# Mutating a nanobody against the exonuclease VapC9

The target is exonuclease VapC9 from the TACK group of archaea: MSYAFDAGSILILTRELGERVLDVVGGNSTASLAYYEAGNALWKECNLLARLGVDEAAKALEFTISLLSFMEVIQLKDENLGVRTLFNAFKLNITYYDAAYLSVAEDLGKVLVTDDEKLATAAKEIGVKTLSSRSFIQEQNMI

The starting binder is a nanobody (VHH) of 113 residues: DVQLQASGGGSVQAGGSLRLSCVASQNILSFSLMGWYRQVPGSQRERVALINQRNTLYAGSVEGRFTISRDNAKNSIYLQMNNLKPEDSAVYYCRAYRNRNYWGQGTQVTVSS

Predicted complex (target, then binder):
């Protein structure tokens, strides 16, 4: 099975698996938006949760960027993805940002790993299979 | 089907060098990720080095001593291991990823003091 990941699932899997995330997520696909969404999510954790200092968030972001450098990162300009993403966002009534990850999975024929229930519901409407981060971990351990 | 053939292991004294080779049965441009892992009996397999078309990554314990490389024309990746230490002794496995993992059979590296 081959997989595409949204930014949320990448961050959850990094937290759960630590450095082993490279062993199971590396080589799989995501959208280039994941770089910015990972940075924004870590910024929110500093501001909202007070559990991360800025130095800790910076280290987490550096590791996440390293993981992304070993993934297949799909850009909007690739294979007319940008326009297909717009059509999916309209058709499924989801944000353009969420539709980017879904469109990567659809275009490549991959399973979308996401913990966002709205996005998972939208994926099912167009025949894209989804897994939660927990289900993904379970499938990797069984192999 | 994909087959990976690892070779180049052997016995060497501490401070010595070895070069591992992994030859794939298919064009390695088709894999999004390749790498070297190692395992000692009773422990989990651990990542030593990763490579894709643009990037390499090393475990901290081997950085500066080991170099991963690839030769697309020969469908091969390599691990140059310099300044070997007894703690580098293990079975070394090559890995390739395309929709699933493919593993080589392993090659034994033994470093004596």

Residues are numbered sequentially along each chain, not by an antibody scheme. Nothing here is measured in a lab: every structure and every outcome is a computed prediction.

The site spans the target's helical residues Glu19, Leu22, Asp23, Ser69 and Phe70, its Gly26–Gly27–Asn28 loop, its N-terminus and Glu72. The binder's CDR1 meets the glycines through Ser32 and Leu33, while CDR2 gathers around target Leu22, Ser69 and Phe70. Framework residues Tyr37 and Arg47 form a hydrogen bond and a salt bridge, respectively, with target Asp23, and Arg47 also pairs with target Glu19. CDR3 reaches the target's Asp23, glycine loop and first two residues.

Each variant is compared with the parent, the best design so far. All mutations are in the binder.

1. Arg95 to Leu, in CDR3, is computed to be strongly unfavorable. In the parent, the arginine hydrogen-bonds to the backbone of target Asp23. A leucine side chain cannot donate that bond, which may be why the variant has no reliable predicted placement on the target. The starting design remains the parent.

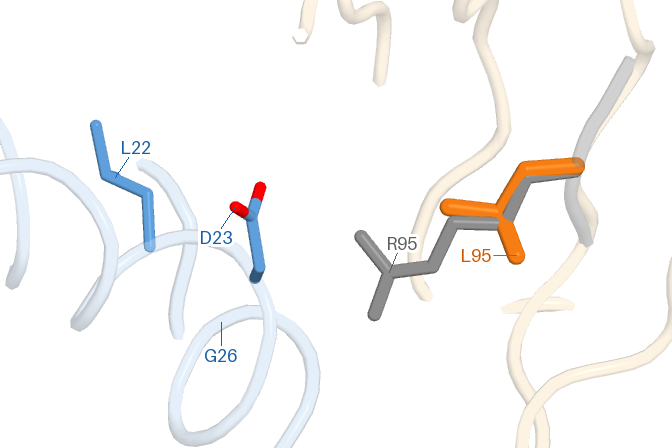
Arg95 to Leu is laid onto the parent's pose, with the old side chain gray, the new one orange, and target Leu22, Asp23 and Gly26 blue. Only one of the repeated predictions is pictured each time, with dashes for its possible hydrogen bonds; only those that persist from model to model count as bonds in the text.

2. With Leu33 to Ile in CDR1 and Asn55 to Leu in CDR2, predicted affinity falls sharply. Leu33 rests against target Gly26, Gly27 and Phe70, while Asn55 touches the same ring and hydrogen-bonds to the backbone of target Ser69. One mutation reshapes a hydrophobic side chain and the other removes an amide. No dependable complex emerges, and either could be responsible.

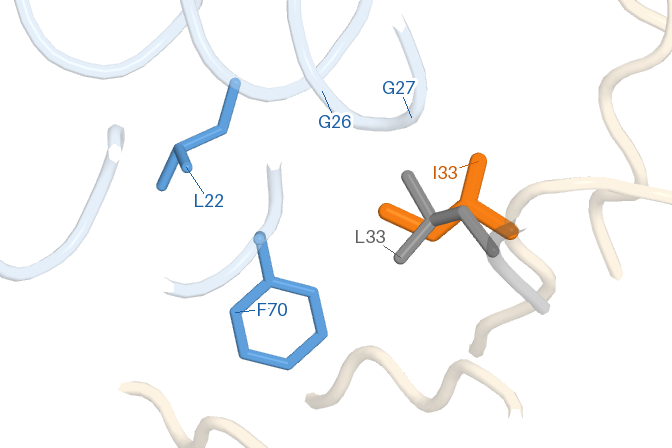
Leu33 to Ile is shown with target Leu22, Gly26, Gly27 and Phe70.

3. Thr56 to Val in CDR2, paired with Arg95 to Gln, is heavily disfavored by the calculation. Thr56 only grazes target Phe70, so suspicion falls on position 95, where the shorter, neutral glutamine may not reach the backbone of target Asp23. This is an inference, since the mutations come together and the new contacts are uncertain.

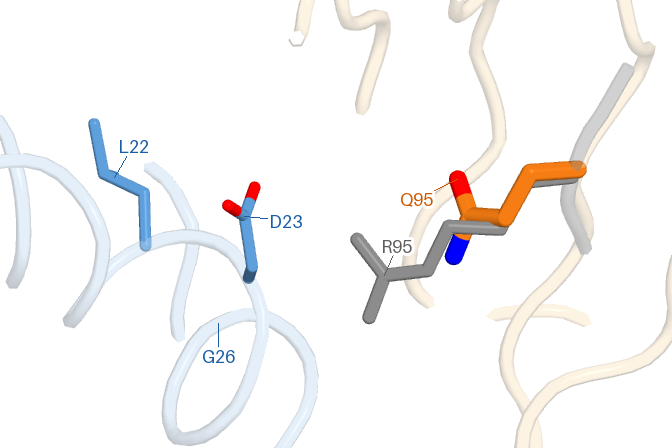
Arg95 to Gln is overlaid on the parent's pose beside target Leu22, Asp23 and Gly26.

4. Leu33 to Ser brings a large fall in predicted affinity. Glycines have no side chain, so target Gly26 and Gly27 let the leucine lie close to their backbone, next to target Phe70. Serine is probably too small and polar to cover that surface, and the model no longer settles on a binding mode.

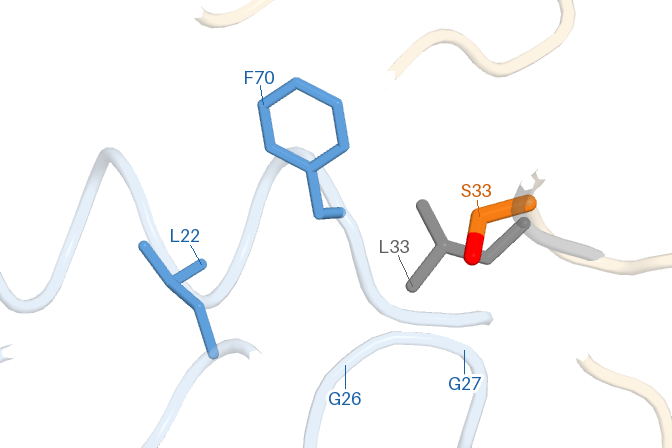
Leu33 to Ser is placed on the parent's pose near target Leu22, Gly26, Gly27 and Phe70.

5. Asn52 to Gln in CDR2 and Tyr97 to Leu in CDR3 are together computed to be very unfavorable. Asn52 hydrogen-bonds to the backbone of target Ser69, and Tyr97 lies over target Gly27 and Asn28, hydrogen-bonding to the latter. Glutamine holds its amide one carbon farther out, while leucine has neither ring nor hydroxyl. Either change might explain why the complex becomes uncertain.

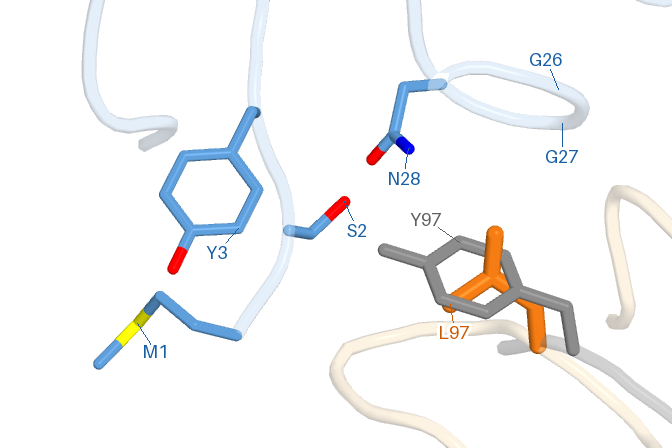
Tyr97 to Leu appears with the target's N-terminal residues and its Gly26, Gly27 and Asn28.

6. Combining Leu33 to Asn with Asn101 to Tyr in CDR3 makes predicted affinity fall steeply. The variant cannot be positioned with confidence. Asn101 has no lasting contact with the target, so a polar amide facing the target's glycines and Phe70 is the likelier cause, although the tyrosine could also disturb CDR3.

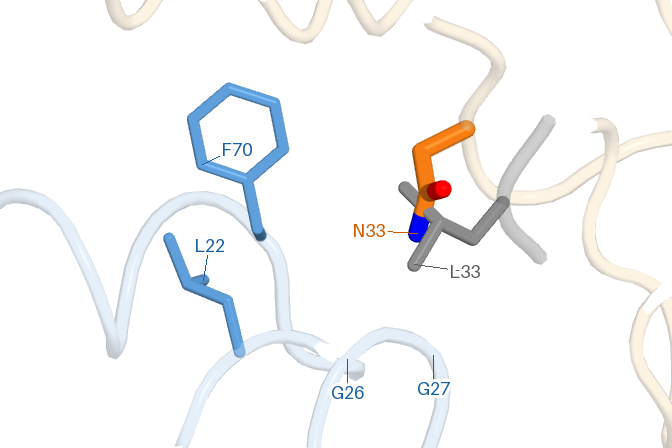
Leu33 to Asn is drawn among target Leu22, Gly26, Gly27 and Phe70.

7. Leu50 to Lys in CDR2, with Asn99 to Phe in CDR3, is strongly disfavored by the calculation. Leu50 sits against target Leu22 and Phe70, a hydrophobic patch where burying a charge should be costly. Asn99 shares a backbone-to-backbone hydrogen bond with target Met1 and also bonds to target Ser2, a polar setting that may not suit phenylalanine. There is no trustworthy structure to help separate the two effects.

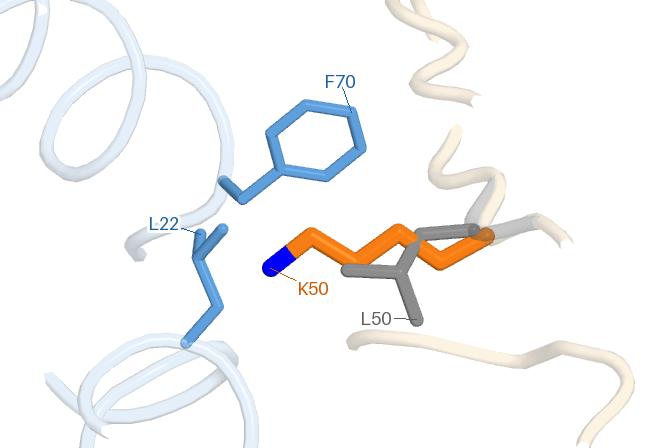
Leu50 to Lys is superimposed on the parent's pose next to target Leu22 and Phe70.

8. Leu33 to Ile, now alone, is computed to be highly unfavorable. It leaves the binding mode unresolved, so it would be enough to account for variant 2. Isoleucine matches leucine in size and is also hydrophobic, but it branches nearer the backbone. The fit against target Gly26, Gly27 and Phe70 therefore seems to depend on shape.

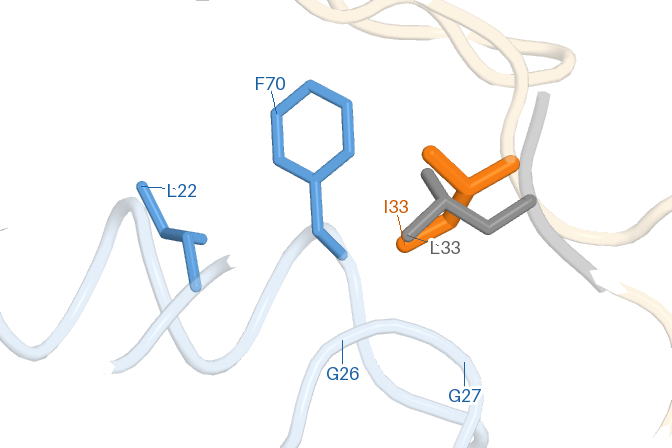
Leu33 to Ile is seen beside target Leu22, Gly26, Gly27 and Phe70.

9. For Leu33 to Tyr plus Asn52 to Ile, predicted affinity falls far below the parent's. Tyrosine may be too bulky for leucine's place by the target's glycine loop, and the isoleucine side chain cannot hydrogen-bond to target Ser69. The model offers no convincing arrangement, and neither mutation can be singled out.

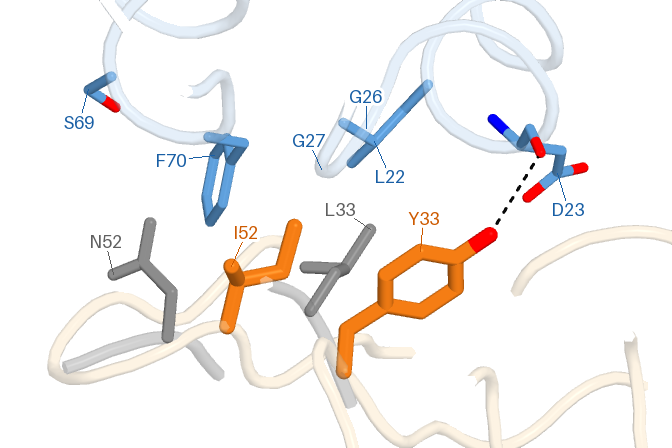
Leu33 to Tyr and Asn52 to Ile are shown with target Leu22, Asp23, Gly26, Gly27, Ser69 and Phe70.

10. Asn55 to Phe is disfavored by the calculation, by a wide margin. The new ring lies against target Ser69 and Phe70, but the asparagine's hydrogen bond to the Ser69 backbone is gone. Nonpolar contact apparently does not make up for that bond, even beside an aromatic target residue.

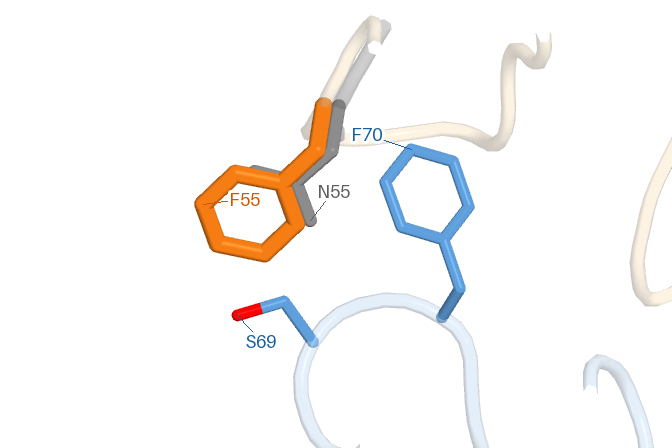
Asn55 to Phe is drawn with target Ser69 and Phe70.

11. With Leu57 to Trp in CDR2, predicted affinity rises. Both side chains contact target Leu22 and Phe70, and the broad indole ring plausibly covers this hydrophobic patch more fully. The gain comes even though binder Arg47 loses its salt bridge with target Glu19 and binder Asn99 loses its hydrogen bond to target Ser2. This variant becomes the parent.

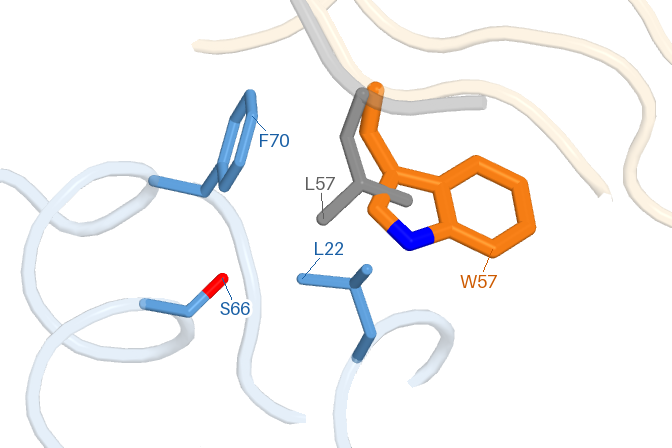
Leu57 to Trp appears beside target Leu22, Ser66 and Phe70.

12. Leu33 to His, made on the Trp57 parent, is computed to be strongly unfavorable. A flat, polar ring replaces the branched hydrocarbon that meets target Gly26, Gly27 and Phe70, and no reliable complex is predicted. As with the other replacements here, a poor match to leucine's shape is a reasonable reading. Leu33 stays.

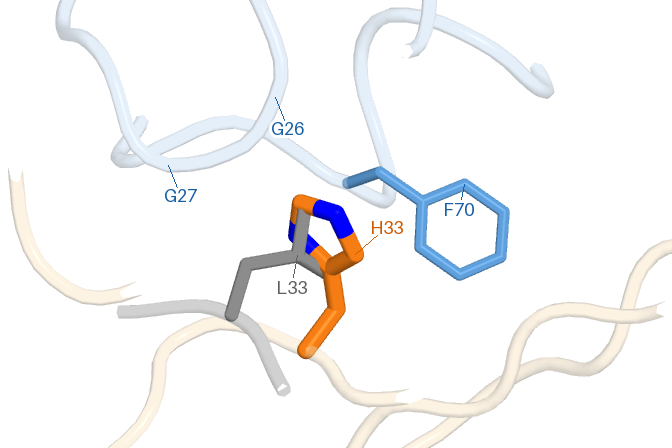
Leu33 to His is shown near target Gly26, Gly27 and Phe70.

13. Asn99 to Leu sends predicted affinity down sharply. In this parent, Asn99 holds only its backbone-to-backbone hydrogen bond with target Met1, which leucine could in principle keep. The contacts thus do not explain why the binder's placement becomes doubtful. A hydrophobic side chain may alter how CDR3 sits.

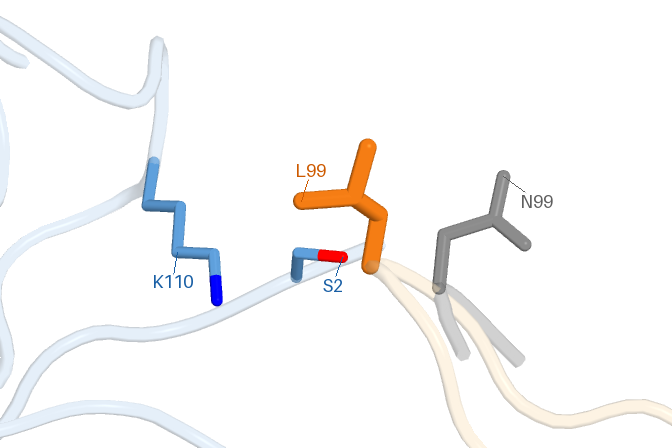
Asn99 to Leu is drawn with target Ser2 and Lys110.

14. Asn55 to Phe, repeated with Trp57 in place, is again heavily disfavored by the calculation. This time the variant's contacts cannot be read with confidence. The same outcome in two backgrounds supports the idea that the asparagine's bond to the backbone of target Ser69 matters.

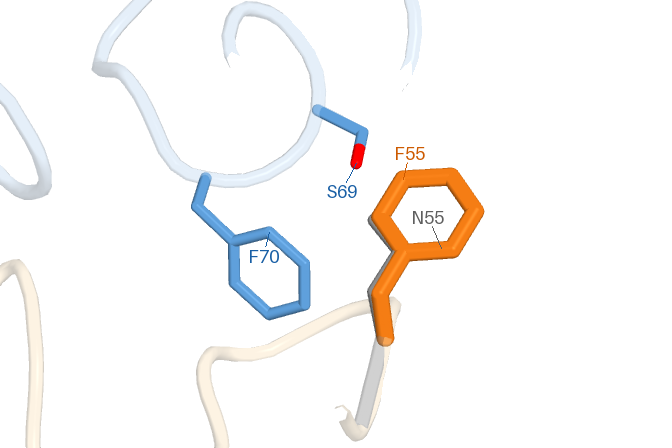
Asn55 to Phe is laid over the parent's pose beside target Ser69 and Phe70.

15. Ser32 to Ala, in CDR1, is computed to be unfavorable, though less severely than the earlier losses. Alanine still touches target Gly27 and Glu72 but lacks serine's hydrogen bond to the Gly27 backbone. Since only a hydroxyl is removed, that bond is the likely difference, and Ser32 is kept.

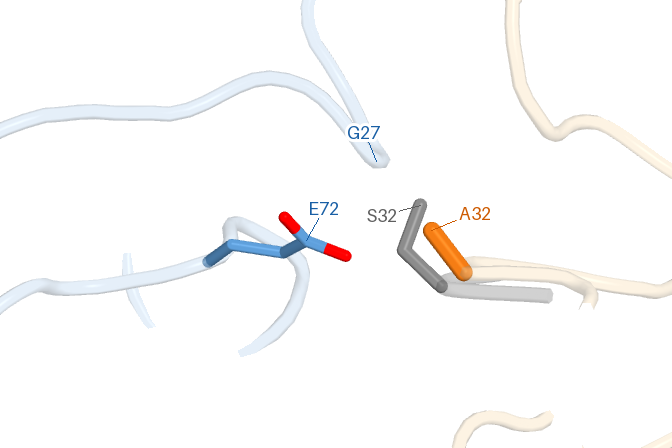
Ser32 to Ala is seen with target Gly27 and Glu72.

16. Ile51 to Ala in CDR2, together with Asn99 to Glu, is favored by the calculation. Position 51 has no persistent target contact before or after, and Glu99 keeps the backbone bond to target Met1, so the contacts do not explain the gain. Glutamate may suit the polar surroundings, or alanine may let CDR2 settle differently, but neither is tested alone. Both are carried forward.

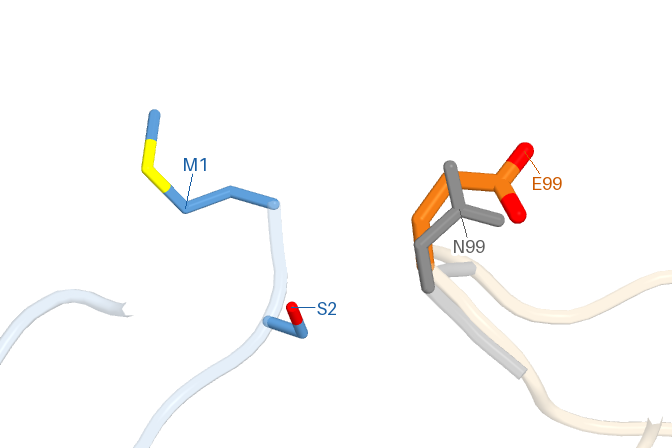
Asn99 to Glu is shown beside target Met1 and Ser2.

The best design overall is variant 16, which carries Ile51 to Ala, Leu57 to Trp and Asn99 to Glu: DVQLQASGGGSVQAGGSLRLSCVASQNILSFSLMGWYRQVPGSQRERVALANQRNTWYAGSVEGRFTISRDNAKNSIYLQMNNLKPEDSAVYYCRAYRERNYWGQGTQVTVSS

Its predicted affinity is far above that of the starting design, and its interface is modelled with confidence. Binder framework residues Tyr37, Arg45 and Trp103 also now rest against the target's last residue, Ile143.

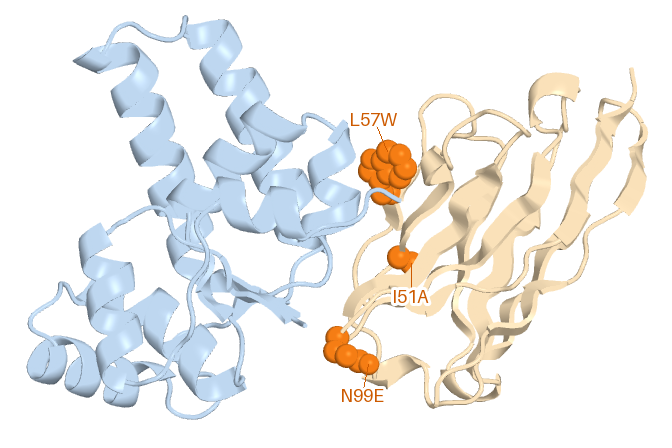
The whole final complex shows the target in pale blue and the binder in pale orange, with the mutated side chains Ala51, Trp57 and Glu99 as orange spheres.

Against this target, the predictions favor closely fitted hydrophobic contacts surrounded by hydrogen bonds to the target's backbone. Binder position 33 calls for leucine against the target's glycine loop and Phe70: Ile, Ser and His are each strongly disfavored, as are the pairs containing Asn or Tyr. At position 57, the larger tryptophan is preferred over leucine for covering target Leu22 and Phe70.

The favored polar residues are Ser32, Asn55 and Arg95, which bond to the backbone of target Gly27, Ser69 and Asp23, respectively. Binder Leu50, Asn52 and Tyr97 also look worth keeping, although they are changed only in pairs, and the hold of Tyr37 and Arg47 on target Asp23 is never tested by mutation. Binder position 99 appears to suit a polar side chain, with glutamate favored in combination with Ala51.

The predictions argue against reshaping binder Leu33, trading a side chain that bonds to the target's backbone for a nonpolar one, or making position 99 hydrophobic. More tentatively, they also disfavor placing a charge against target Leu22 and Phe70.